# Nanobody design against a J domain-containing protein from Pentapetalae

Target sequence: MLELDKNYEIQDENLERKYKDWQKKLHPDLVHSKSQREREYAAEQSARVIEAYRTLTNPLSRAIYILKLEGIDVNEEETVSDPELLTEIMEIREAVEDAADSKALNEILSPVQEKLIQWSMSFANTFRNQKFDEALNCIRRMTYYDRVNKEIMKKL

Starting nanobody, with both chains numbered sequentially: QVQLVEYGGGSVQAGGYLRLSCVASGSISSIKAFGWYRQAPGKERELVASIGRGGSTGYADSVKGRFTISRDNAKNTVYLQMNSLKPEDTAVYYCAAATSFFFTADYWGQGTQVTVSS

All structures and outcomes described here come from model predictions, and none is an experimental measurement.

## 1. A33->D and R53->K

Swapping A33->D in CDR1 and R53->K in CDR2 is predicted to impair binding. In the starting design, A33 grazes the target's I117 and M121, and R53 makes a backbone hydrogen bond to target E114. The candidate has no reliable pose. A carboxylate beside two hydrophobic residues may be costly, but the swaps cannot be judged separately.

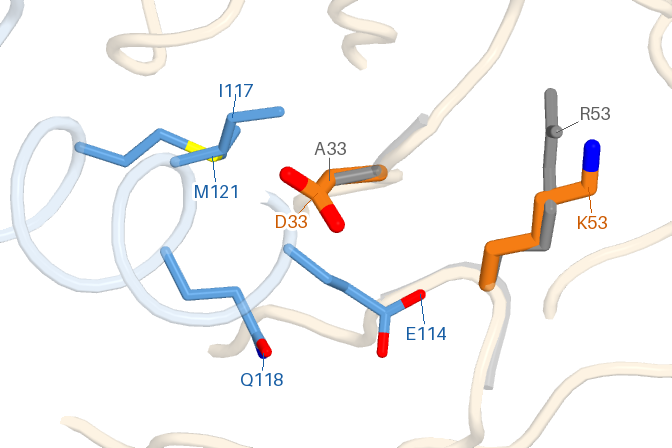
A33->D and R53->K overlaid on the earlier pose near target E114, I117 and M121, with old side chains gray, new ones orange and target residues blue. Only one of the repeated predictions is pictured each time, with dashes for its possible hydrogen bonds; a bond that most other predictions lack is treated as absent in the text.

## 2. K32->N

With K32->N alone in CDR1, predicted binding is weaker. The lysine lies against the target's I117, and the candidate cannot be placed with confidence. Asparagine probably lacks the stretch of methylene groups needed to cover that isoleucine.

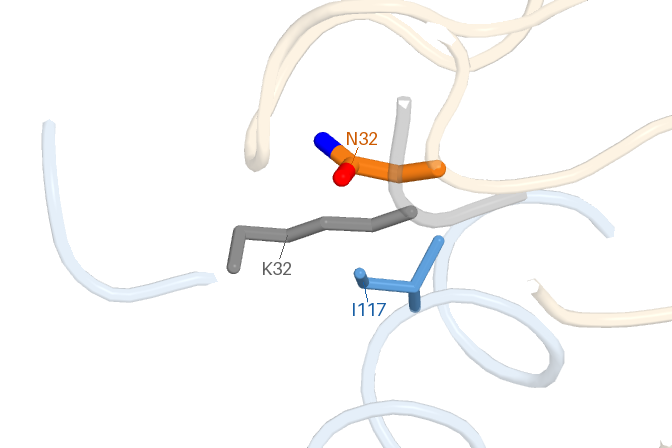
K32->N beside target I117.

## 3. F102->I and F103->L

The CDR3 pair F102->I and F103->L scores above the starting design and becomes the incumbent. Position 102 keeps its contact with the target's T57 and gives up D12, while position 103 moves from target R62 to D12. Aliphatic side chains may fit here more easily than two adjacent rings, though the contacts show no obvious gain.

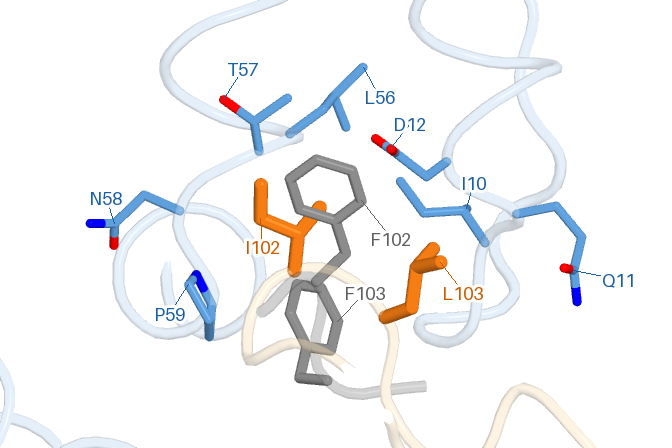
F102->I and F103->L near target D12, T57 and P59.

## 4. S56->P

S56->P in CDR2 comes out behind in the prediction. The backbone hydrogen bond to the target's Q118 survives, but a hydrogen bond to target K115 gives way to simple packing. Losing the hydroxyl, or stiffening the loop, could account for the drop.

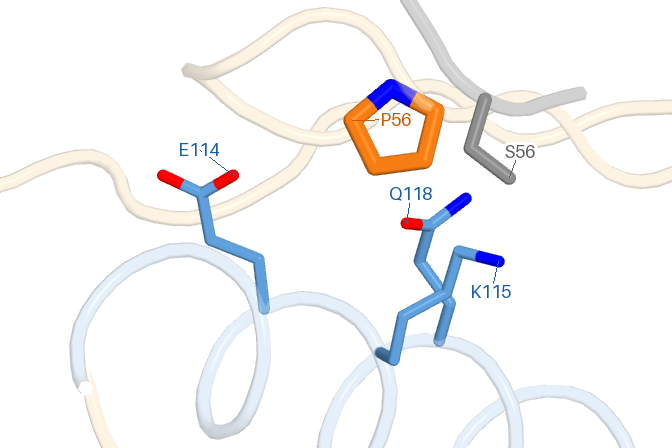
S56->P beside target K115 and Q118.

## 5. F34->N and S50->Y

Combining F34->N in CDR1 with S50->Y in CDR2 scores far below the incumbent. F34 only brushes the target's M121, whereas S50 hydrogen bonds to target Q118. No dependable pose emerges. Tyrosine may crowd the serine's site, and removing the phenylalanine may also unsettle the nanobody's fold.

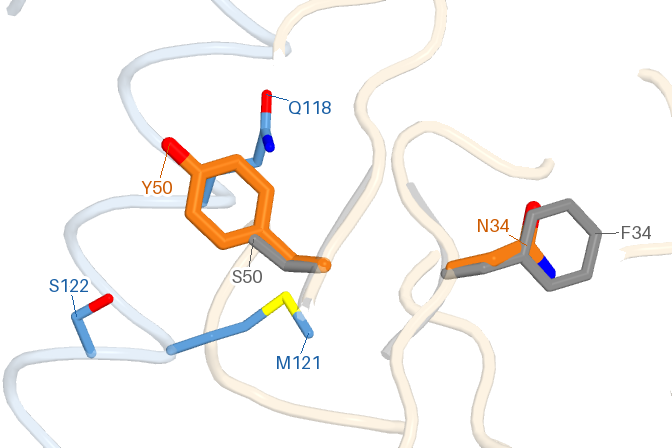
F34->N and S50->Y overlaid on the earlier pose near target Q118, M121 and S122.

## 6. R53->H and T104->R

Predicted binding is weaker with R53->H in CDR2 and T104->R in CDR3. In the incumbent, R53 rests on the target's E114 and makes a backbone hydrogen bond to it, while T104 sits against target S120. The new pose is uncertain. Histidine offers less reach and charge beside the glutamate, and arginine may be awkward at 104.

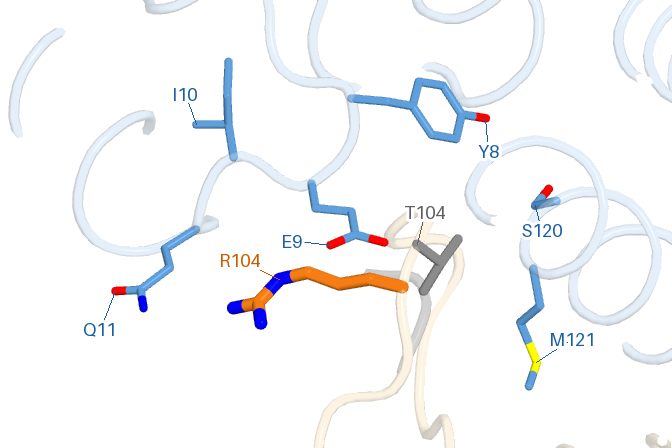
T104->R near target E9, S120 and M121.

## 7. S100->R

S100->R in CDR3 scores level with the incumbent and is not kept. The serine scarcely reaches the target's I117, and the arginine extends to pack against target D12. Despite the opposite charges, no salt bridge appears, which may be why the added contact earns nothing.

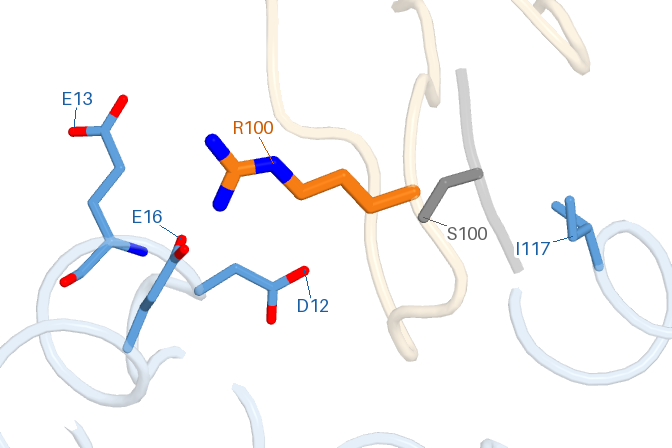
S100->R near target D12, E13 and I117.

## 8. R53->E and T57->S

Two CDR2 swaps, R53->E and T57->S, are predicted to impair binding. The binder's T57 has only a glancing contact with target Q118, while R53 lies against target E114. With no trustworthy pose for the candidate, repulsion between the two glutamates is a plausible but unconfirmed cause.

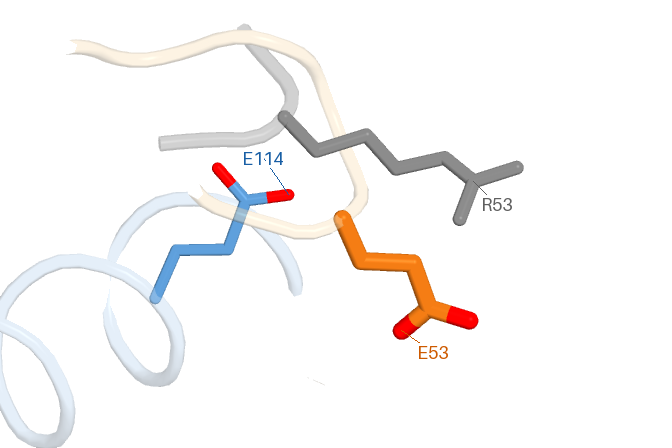
R53->E beside target E114.

## 9. K32->N and I102->F

K32->N in CDR1, together with the CDR3 reversion I102->F, scores below the incumbent. K32 covers the target's I117 and I102 contacts the target's T57, but the candidate's placement is unresolved. K32->N was unfavorable alone in candidate 2, so this says little about the phenylalanine.

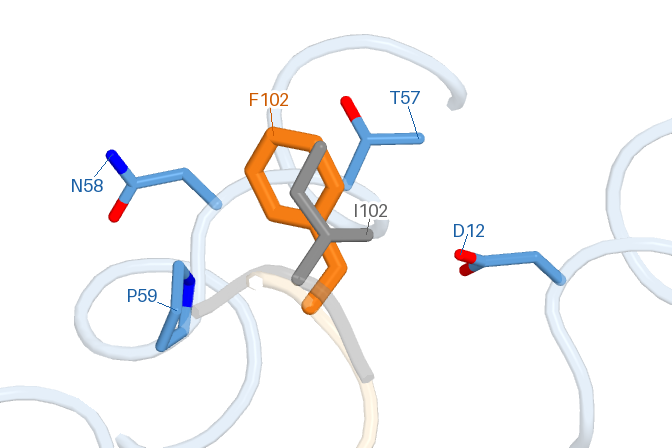
I102->F near target D12, T57 and P59.

## 10. G58->L

With G58->L in CDR2, predicted binding is much stronger, and the candidate becomes the incumbent. The glycine hardly meets the target's Q118, whereas leucine packs against both Q118 and W119. It probably fills vacant space and buries hydrophobic surface against the tryptophan.

The binder's framework gains contacts too: R45 adds a backbone hydrogen bond to target N129, and L47 reaches target S122. R53 loses its contacts with target E114, so these appear dispensable in this pose.

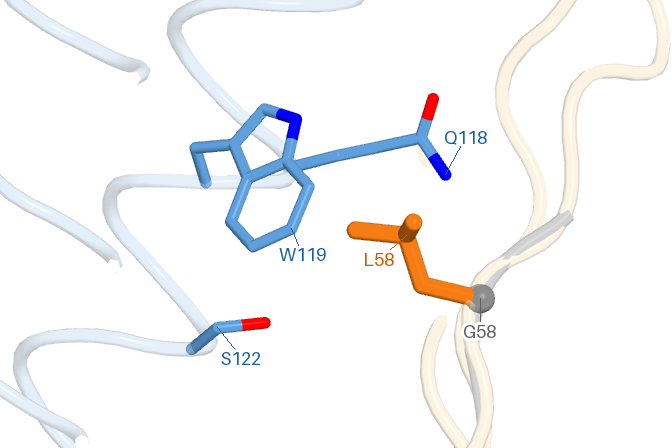
G58->L beside target Q118, W119 and S122.

## 11. A33->V and T104->D

A33->V in CDR1 and T104->D in CDR3 come out ahead in the prediction, and both are carried forward. Valine turns the alanine's marginal contacts with the target's I117, Q118 and M121 into real packing. Position 104 leaves target S120 and M121 to rest on A124 and form a salt bridge with R128, though it also approaches the like-charged E9. Better hydrophobic filling, the ion pair or both could be responsible.

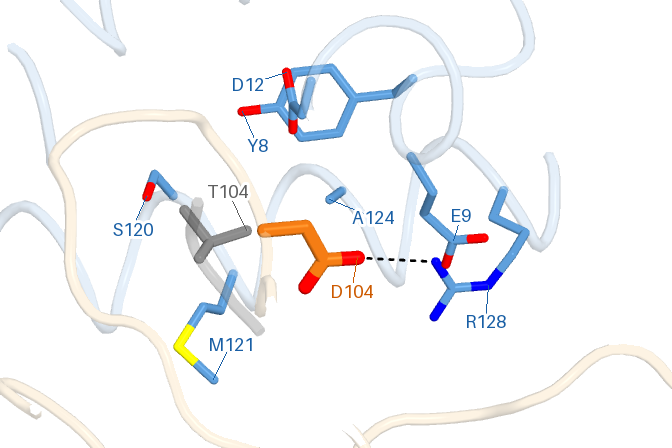
T104->D near target E9, A124 and R128.

## 12. S50->L and L58->T

The CDR2 pair S50->L and L58->T scores below the incumbent, and the nanobody adopts a different pose. Position 50 trades its hydrogen bonds to the target's Q118 for packing on M121. Position 58 leaves target Q118 and W119 for M121 and N125, hydrogen bonding to the latter. The new contacts apparently do not repay the loss of the hold around Q118.

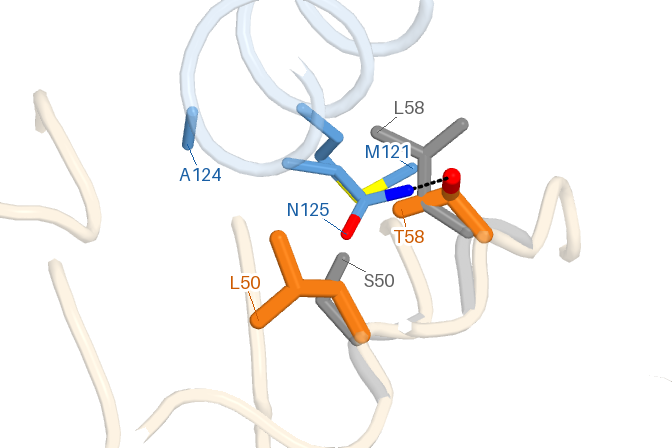
S50->L and L58->T near target M121, A124 and N125, with the old binder laid onto the new pose.

## 13. S56->D and D104->L

S56->D in CDR2 with D104->L in CDR3 leaves predicted binding about unchanged, so the incumbent stays. D56 packs on the target's K115 and retains only the backbone hydrogen bond to Q118. L104 gives up the salt bridge to target R128, escapes the like charge of E9, and packs on Y8, S120 and M121. Packing may be able to stand in for the ion pair, unless the two swaps offset each other.

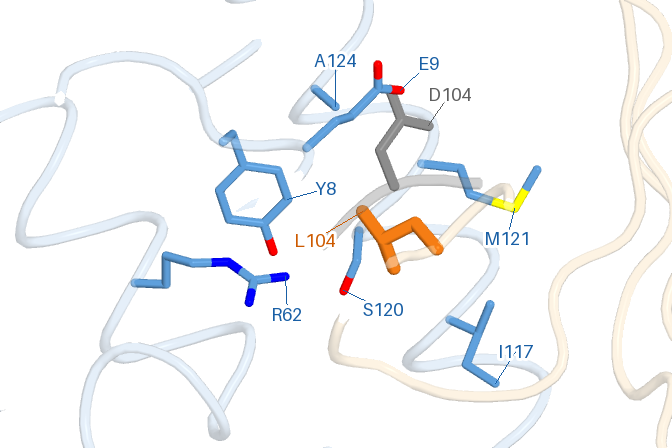
D104->L near target Y8, S120 and M121.

## 14. S50->W and L103->F

Predicted binding is far weaker with S50->W in CDR2 and L103->F in CDR3. S50 hydrogen bonds to the target's Q118. L103 nestles among target Y8, P59, R62, A63 and F123, with backbone hydrogen bonds to S120 and M121. The candidate finds no convincing pose, and either ring could overfill its site. All three larger replacements for S50 occur in losing candidates, though each comes with a second swap.

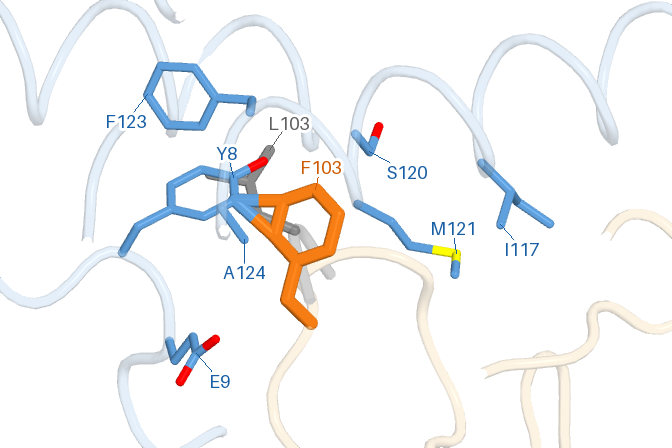
L103->F near target Y8, S120, M121 and F123.

## 15. S56->L and S100->P

S56->L in CDR2 plus S100->P in CDR3 falls far behind in the prediction. Leucine packs on the target's P111 and K115 and keeps the backbone bond to Q118, but loses the serine's other hydrogen bonds to K115 and Q118. Proline, like serine, just skims target I117. Because D56 loses the same bonds in a neutral candidate, the contacts do not explain so large a drop. Proline may strain CDR3.

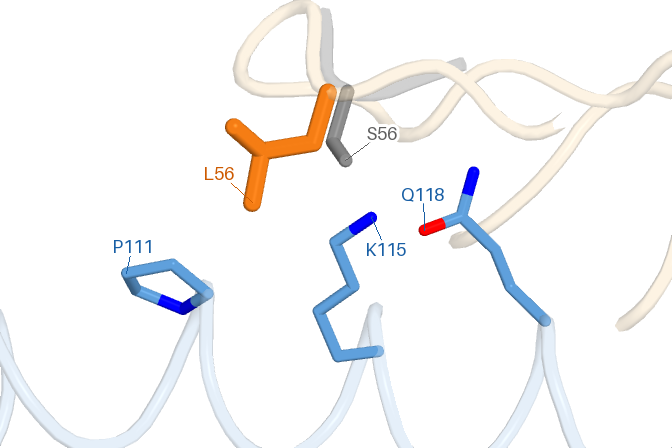
S56->L beside target P111, K115 and Q118.

## 16. S56->R and S100->G

The candidate carrying S56->R in CDR2 and S100->G in CDR3 scores far below the incumbent. Its pose is too uncertain to show what replaces the hydrogen bonds from S56 to the target's K115 and Q118. Arginine would bring bulk and positive charge next to that lysine, while glycine may loosen CDR3 at a position with little target contact.

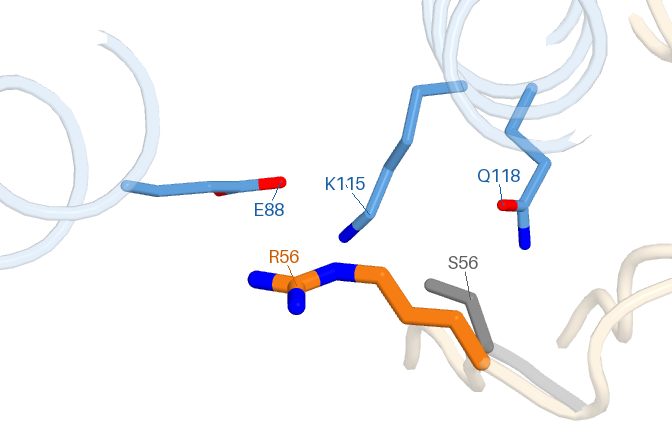
S56->R overlaid on the earlier pose near target E88, K115 and Q118.

## 17. S100->R and I102->N

In CDR3, S100->R and I102->N are predicted to improve binding, making a new incumbent. R100 only grazes the target's D12 and I117. I102 has by now only faint contact with target Y8, R62 and S120, and asparagine hydrogen bonds to R62. The binder's K32 also gains a hydrogen bond to target Q113. S100->R was neutral in candidate 7, which points toward N102, although that comparison uses an earlier design.

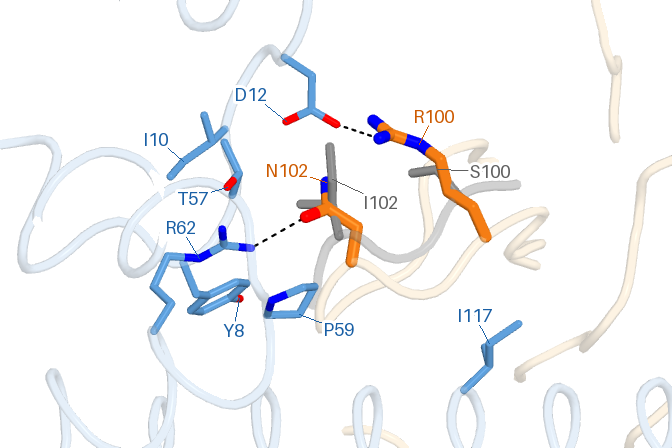
S100->R and I102->N near target D12, R62 and I117.

## 18. K32->R and G52->N

K32->R in CDR1 and G52->N in CDR2 score about even with the incumbent and are not kept. Arginine preserves the contacts with the target's Q113 and I117, and adds hydrogen bonds to S110 and a salt bridge to E114. N52 packs on target E114 and Q118, which glycine hardly reached, and hydrogen bonds to Q118. The binder's G54 loses its backbone bond to target E114. Desolvating these polar groups may cost as much as the new bonds return.

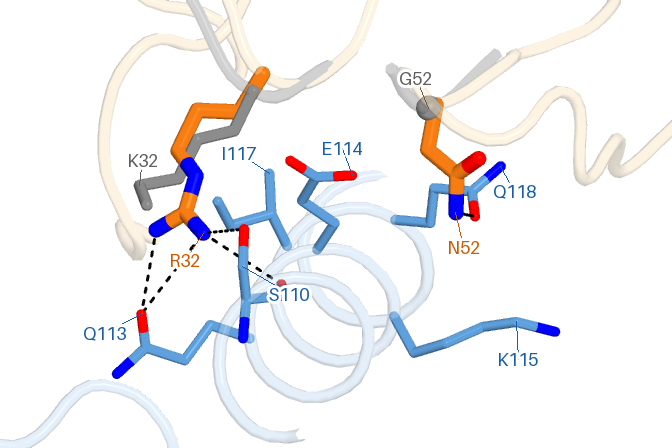
K32->R and G52->N near target S110, Q113, E114 and Q118.

## The best design and what the target favors

Candidate 17 is the best overall, scoring far above the start with a confidently predicted interface. It carries A33->V, G58->L, S100->R, F102->N, F103->L and T104->D.

Final sequence: QVQLVEYGGGSVQAGGYLRLSCVASGSISSIKVFGWYRQAPGKERELVASIGRGGSTLYADSVKGRFTISRDNAKNTVYLQMNSLKPEDTAVYYCAAATRFNLDADYWGQGTQVTVSS

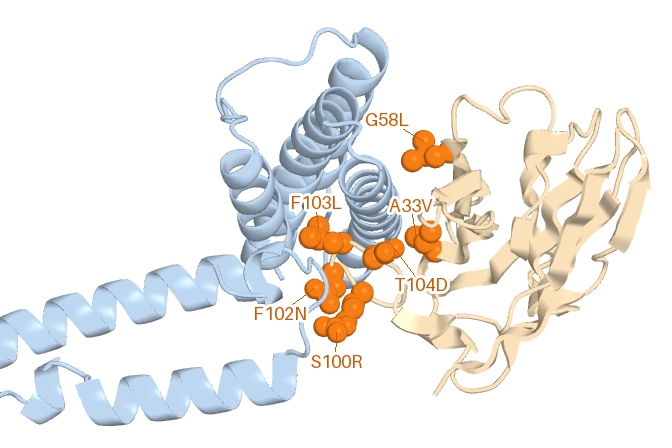
The whole final complex, with the target pale blue, the binder pale orange and side chains that differ from the start as orange spheres.

The predictions favor a binder that covers the target helix from Q113 to R128. The clearest gain is leucine at binder position 58, against target Q118 and W119. Around it, the favored arrangement has a long basic side chain at 32 over target I117, a small hydrophobic one at 33 between I117 and M121, and serines at 50 and 56 bonding to Q118. Framework residues Y37 and L47 cover target M121, though neither is varied.

In CDR3, the best design packs F101 and L103 around target P59 and offers R62 a hydrogen bond acceptor at 102. Position 104 appears to accept either aspartate facing target R128 or leucine against Y8 and M121.

The predictions argue directly against asparagine at 32 and proline at 56. On the weaker evidence of paired swaps, they also disfavor bulk at 50, a ring at 103, leucine or arginine at 56, acids at 33 or 53, replacing R53 generally, and proline or glycine at 100. Extra polar contacts alone do not reliably strengthen predicted binding.